# Reshaping a minibinder against ribosomal protein bL21

A proline, its ring set in a loop beside a patch of greasy strand residues, marked the site we were looking at. It belonged to large ribosomal subunit protein bL21 from Candidatus Woykebacteria, and the binder was a helical miniprotein of 83 residues.

Our target sequence: MKYAVIRTGGKQYKVMEGQTLVIEKVDVEKEKPIEFDQVLLLVEDDKAKIGQPILEAKVKAKVIDHIKGEKIDVFKYKAKTGYHRKIGHRQNLTKVQIEKIG

Our starting binder: GEEEAEELVLSLVGFYFGDEPETIDYEEARRAAEEKGRSLDEIARRARHMAENGATAEDADELLRSAREIAEAYREVREELLQ

Computed backbone of the complex, before any changes:
């Protein structure tokens, strides 16, 4: 069993080799490799490494696609003109596949 | 050091707290944990010991479980205050 917890884009993710996950947008072209260098902890078999706060390990992945998230919007609104704060916002996200941990 | 272990633990708490827009402050998390009978400081000390001396997979699982409990405590305290 092997997994890591990584930090990227201000968020944390628990990842395993072969896993596909959606993360905060990264500026890397579709089908290109990416490395995550903020590894907080890593577990392999019966041993673990704990960061202080970051380990020197890396996680290699491949960008699968760039997607838009669901609209996260504003239904409850006091409807005001000219100062309209937020209208229809979708987050930019990136789908990656984890290829190698460590 | 101690500050690095605190940052690690807060990052793991953030993983379980996850979908909230707020940054978790150490003192607020510590107080929330204490109200529910948990010790964030002890968890951080254990994380430091593991980082300096090595750890097992079971140690890591327990650390993650502890971080989840802190996140749950923090969420519960917030919900009580919002009533």

All structures and binding effects described here came from prediction, and none from a laboratory test.

At the start, the binder's first helix lay across the target from that proline, Pro53, over Leu40 and Leu41 to Gln12 and Tyr13. Its third helix touched the target's Ile50, while a loop and the fourth helix met the target's Ala48, Asp46 and Tyr3. Each variant was compared with the parent sequence, meaning the best design up to that point.

## Leu12→Ile

Carrying Leu12→Ile, the binder was predicted to hold the target far more weakly than the parent sequence did. This first-helix leucine had rested on the target's Val5 and Leu41, whereas isoleucine found no steady partner. Binder residues Glu4 and Glu7 also left Pro53, and Leu8 left Leu40, although small contacts formed elsewhere. Isoleucine branches next to the backbone, which may have disturbed how the helix sat.

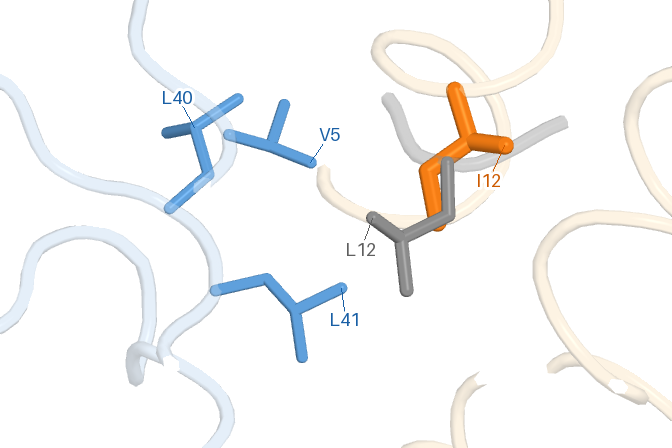
Leu12→Ile near the target's Val5, Leu40 and Leu41, with the old side chain gray, the new one orange and target residues blue. Here and below, any dashes link polar atoms that lie close in one sampled model; some don't hold up in repeat predictions, and the text doesn't count them.

## Leu12→Met

The computed outcome of Leu12→Met was a loss of binding. Methionine kept the target's Leu41 but missed Val5, and the binder's Ser11 came off Leu40. With isoleucine also falling short, being hydrophobic seemed insufficient here: leucine's shape probably mattered.

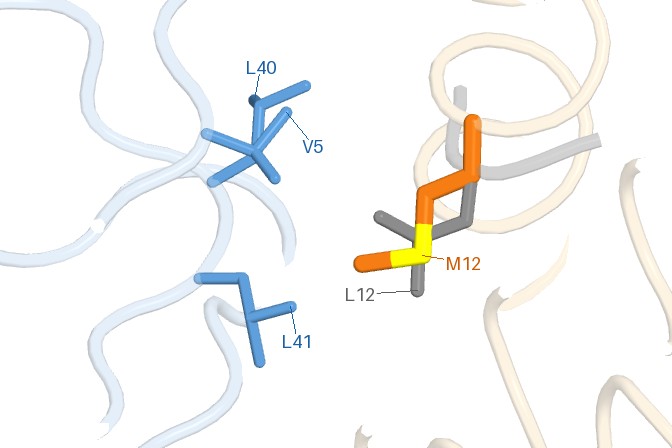
Leu12→Met beside the target's Val5, Leu40 and Leu41.

## Leu8→Ala

Leu8→Ala, when placed in the parent sequence, shifted modelled binding unfavorably. One helical turn earlier, this leucine had spanned the target's Leu40, Ile50 and Pro53; alanine reached only the proline. The binder's Leu12 and Met50 lost their hydrophobic partners too, suggesting that Leu8 supported the packing around it.

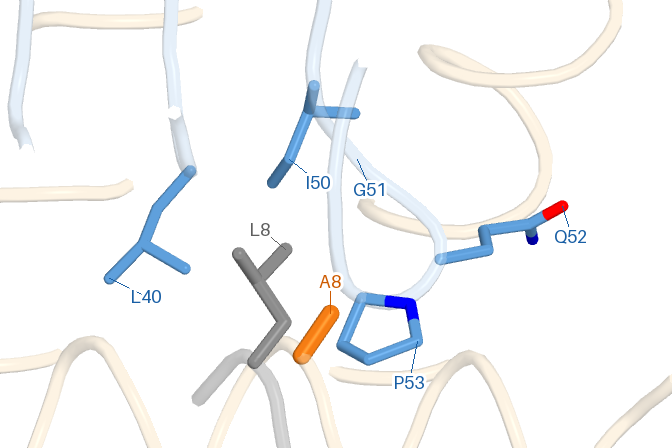
Leu8→Ala with the target's Leu40, Ile50 and Pro53.

## Ser11→Tyr

The Ser11→Tyr variant's predicted affinity rose above that of the parent sequence. Serine, on the first helix, had hydrogen-bonded to the target's Arg7 and touched Leu40. Tyrosine spread across Arg7, Gln12, Leu40 and Pro53. That broad coverage apparently outweighed losing the hydrogen bond, the salt bridge from the binder's Glu7 to Arg7, and Leu12's contact with Val5. Tyr11 was carried into the new parent sequence.

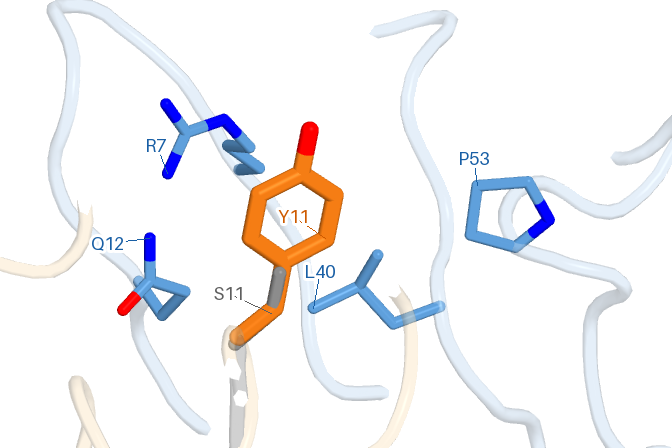
Ser11→Tyr among the target's Arg7, Gln12, Leu40 and Pro53.

## Glu20→Asp

With Glu20→Asp, computed binding stayed put. Neither acid made steady contact with the target from this binder loop, so shortening the side chain had little to disturb. The parent sequence kept glutamate.

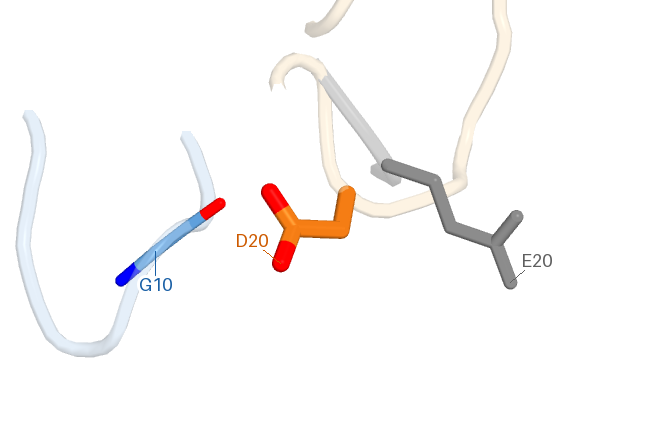
Glu20→Asp shown with the target's Gly10.

## Leu8→Thr

Carrying Leu8→Thr, the binder formed a much weaker predicted interaction than the parent sequence. Leucine now lay against the target's Leu40, Gly51 and Pro53. Threonine kept Gly51 and Pro53, even hydrogen-bonding to the glycine backbone, but gave up Leu40. A polar bond seemed a poor exchange for hydrophobic reach.

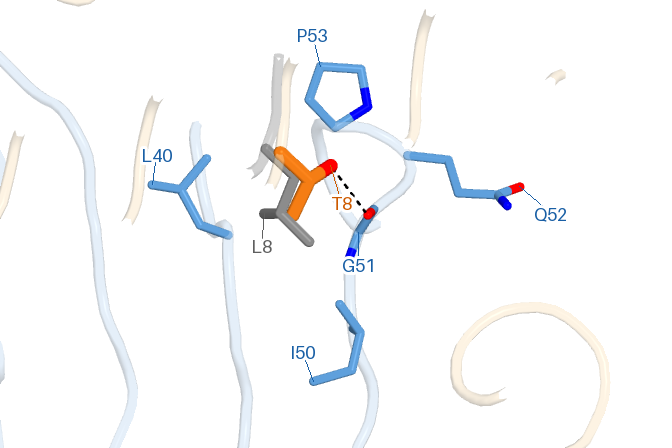
Leu8→Thr near the target's Leu40, Gly51 and Pro53.

## Leu8→Ala again

The modelled outcome of Leu8→Ala, this time alongside Tyr11, was a large loss of binding. Alanine again touched only the target's Pro53, and the binder's Leu12 also slipped off Leu40. Every shorter replacement at position 8 had lost Leu40, which pointed to that contact as the leucine's main contribution.

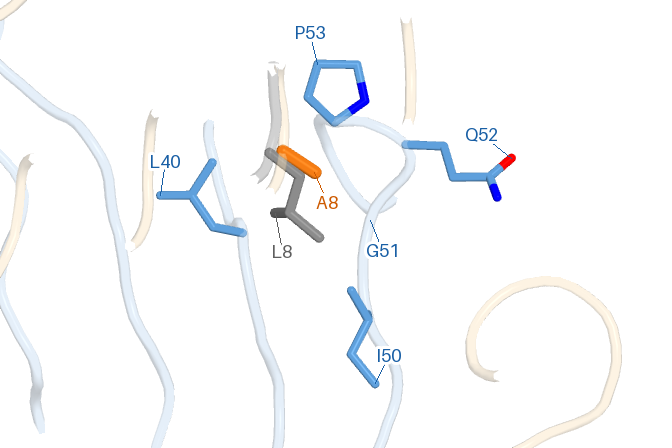
Leu8→Ala with the target's Leu40, Gly51 and Pro53.

## Ala60→Asn

Ala60→Asn, once placed in the parent sequence, shifted predicted binding sharply downward. This fourth-helix alanine had only grazed the target's Tyr3, Val43, Ala48 and Ile50. With asparagine, the complex could not be modelled with confidence, so we had no new contacts to read. A larger, polar group may have been hard to fit into such hydrophobic surroundings.

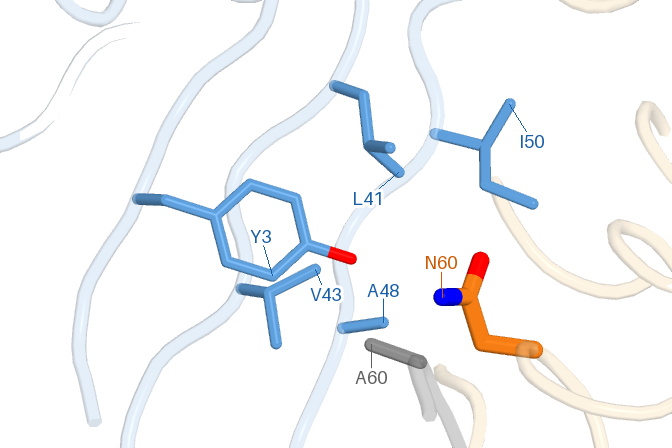
Ala60→Asn amid the target's Tyr3, Leu41, Val43, Ala48 and Ile50.

## Ala57→Val

The Ala57→Val variant's expected affinity sank below that of the parent sequence. Like alanine, valine at this early fourth-helix position touched the target's Asp46 and shared a backbone hydrogen bond with it. It added Val43, but the binder's Leu12 lost Leu40. Extra bulk here may have nudged the binder away from better packing elsewhere.

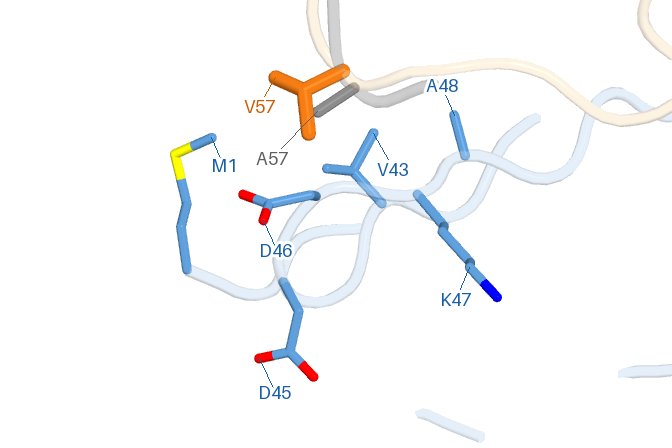
Ala57→Val beside the target's Val43 and Asp46.

## Leu64→Ile

For Leu64→Ile, modelled binding went down. Both side chains reached from the fourth helix to the target's Tyr3 and Leu41, so the contacts did not explain the drop. Isoleucine's different shape or weaker preference for helices might have contributed.

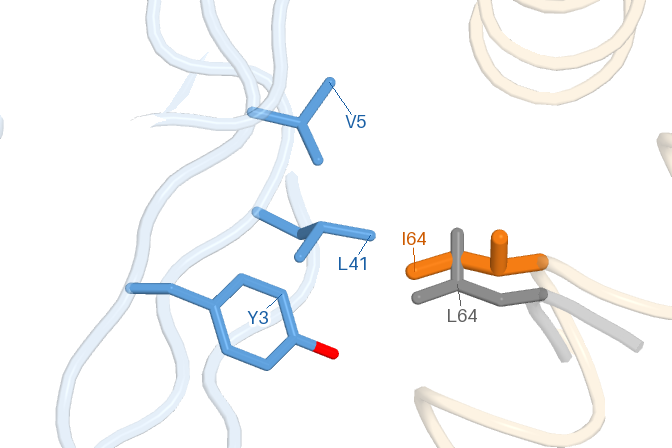
Leu64→Ile against the target's Tyr3 and Leu41.

## Asp19→Leu

Carrying Asp19→Leu, the binder was expected to bind less tightly than the parent sequence. The loop aspartate had just brushed the target's Lys11, and leucine just brushed Gln12. Such faint contacts settled little, though removing a negative charge near a lysine was a plausible cost.

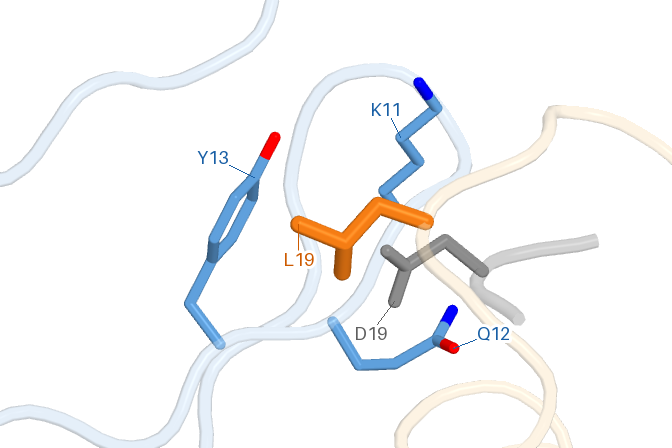
Asp19→Leu near the target's Lys11, Gln12 and Tyr13.

## Asp61→Glu

The predicted outcome of Asp61→Glu was no real change in binding. Either carboxylate could hydrogen-bond from the fourth helix to the target's Tyr3, so the extra length appeared to be tolerated. Aspartate stayed in the parent sequence.

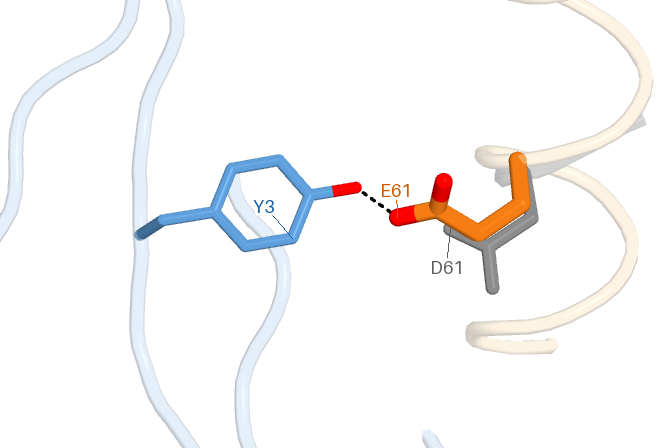
Asp61→Glu next to the target's Tyr3.

## Met50→Tyr

Met50→Tyr, introduced into the parent sequence, left computed binding about where it was. Both residues leaned from the binder's third helix onto the target's Ile50. The ring found no additional partner, and methionine was retained.

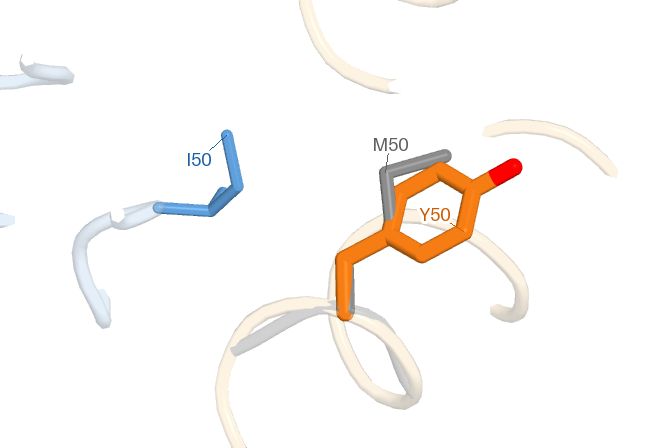
Met50→Tyr beside the target's Ile50.

## Tyr11→Gln

The Tyr11→Gln variant's modelled affinity fell below that of the parent sequence. Glutamine hydrogen-bonded to the target's Arg7 and Gln12 and still touched Leu40, but it lost Pro53. As with serine, hydrogen bonding seemed to count for less than a broad ring, a shape well suited to lying against proline and arginine.

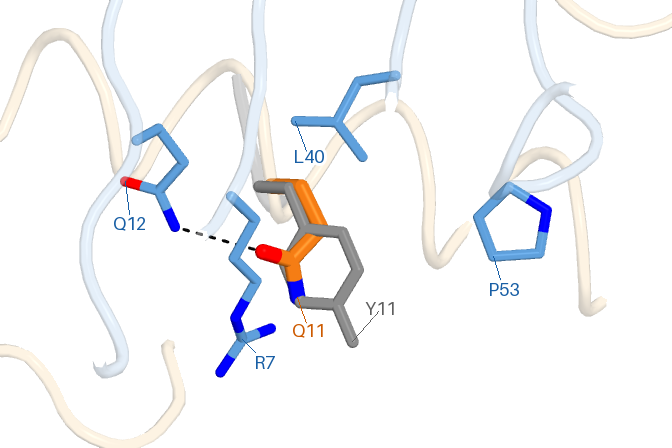
Tyr11→Gln among the target's Arg7, Gln12, Leu40 and Pro53.

## Thr56→Trp

With Thr56→Trp, predicted binding went down steeply. Threonine, in the binder loop before the fourth helix, had only skimmed the target's Asp46, Lys47 and Ala48. Tryptophan pressed against Asp46 and Lys47, while the binder's Ala55 lost its packing on Ala48 and Leu12 lost Leu40. The big ring may have propped the binder away from those nonpolar partners.

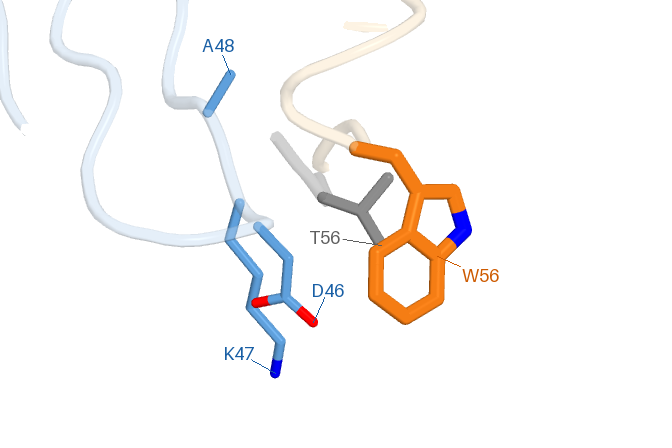
Thr56→Trp by the target's Asp46, Lys47 and Ala48.

## Phe15→Leu

Carrying Phe15→Leu, the binder formed a stronger predicted interaction than the parent sequence. This first-helix phenylalanine had covered the target's Gln12, Tyr13 and Lys14, with a backbone hydrogen bond to Gln12. Leucine gave up that bond and Lys14 but reached Val5, perhaps a better hydrophobic fit. The binder's Ala60 also settled on Leu41, although it had done so in several weaker variants too. Leu15 was kept.

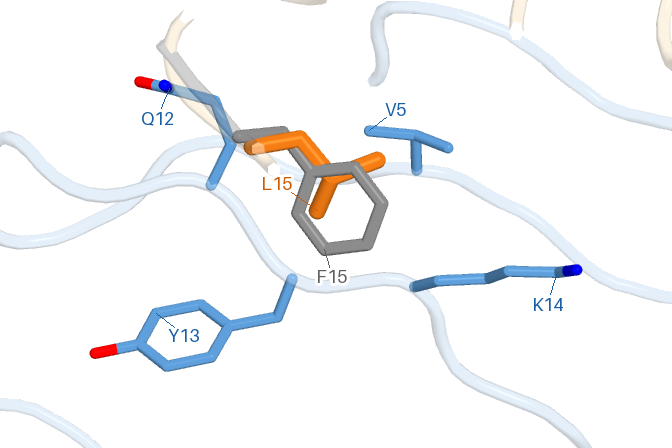
Phe15→Leu with the target's Val5, Gln12, Tyr13 and Lys14.

## Ser11→Tyr + Phe15→Leu

The best design overall carried Ser11→Tyr + Phe15→Leu. It was predicted to bind far better than the starting binder, and its interface was modelled with confidence.

Our final sequence: GEEEAEELVLYLVGLYFGDEPETIDYEEARRAAEEKGRSLDEIARRARHMAENGATAEDADELLRSAREIAEAYREVREELLQ

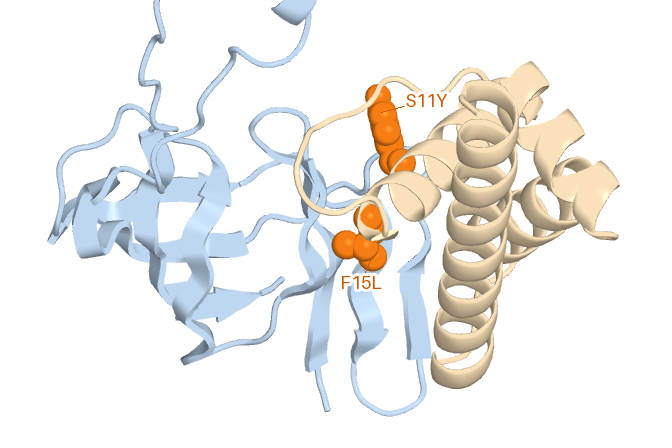
The whole final complex, with the target pale blue, the binder pale orange and the side chains that differ from the start as orange spheres.

## What this target wanted

The predictions favored a first helix that covered the target's hydrophobic patch with well-matched shapes. That meant leucine at binder positions 8 and 12 against Leu40, tyrosine at 11 spanning Arg7 to Pro53, and leucine at 15 reaching Val5.

Elsewhere on the binder, they favored leucine at 64 against the target's Tyr3 and Leu41, and small residues at 56, 57 and 60, around a stretch where the backbone bonded to the target's Asp46 and Ala48. Either acid served at 61, and methionine or tyrosine at 50.

They disfavored swapping leucines for isoleucine, shortening position 8, crowding the loop and the start of the fourth helix, and replacing Asp19 with leucine. At positions 8 and 11, hydrogen bonds were not predicted to make up for lost packing.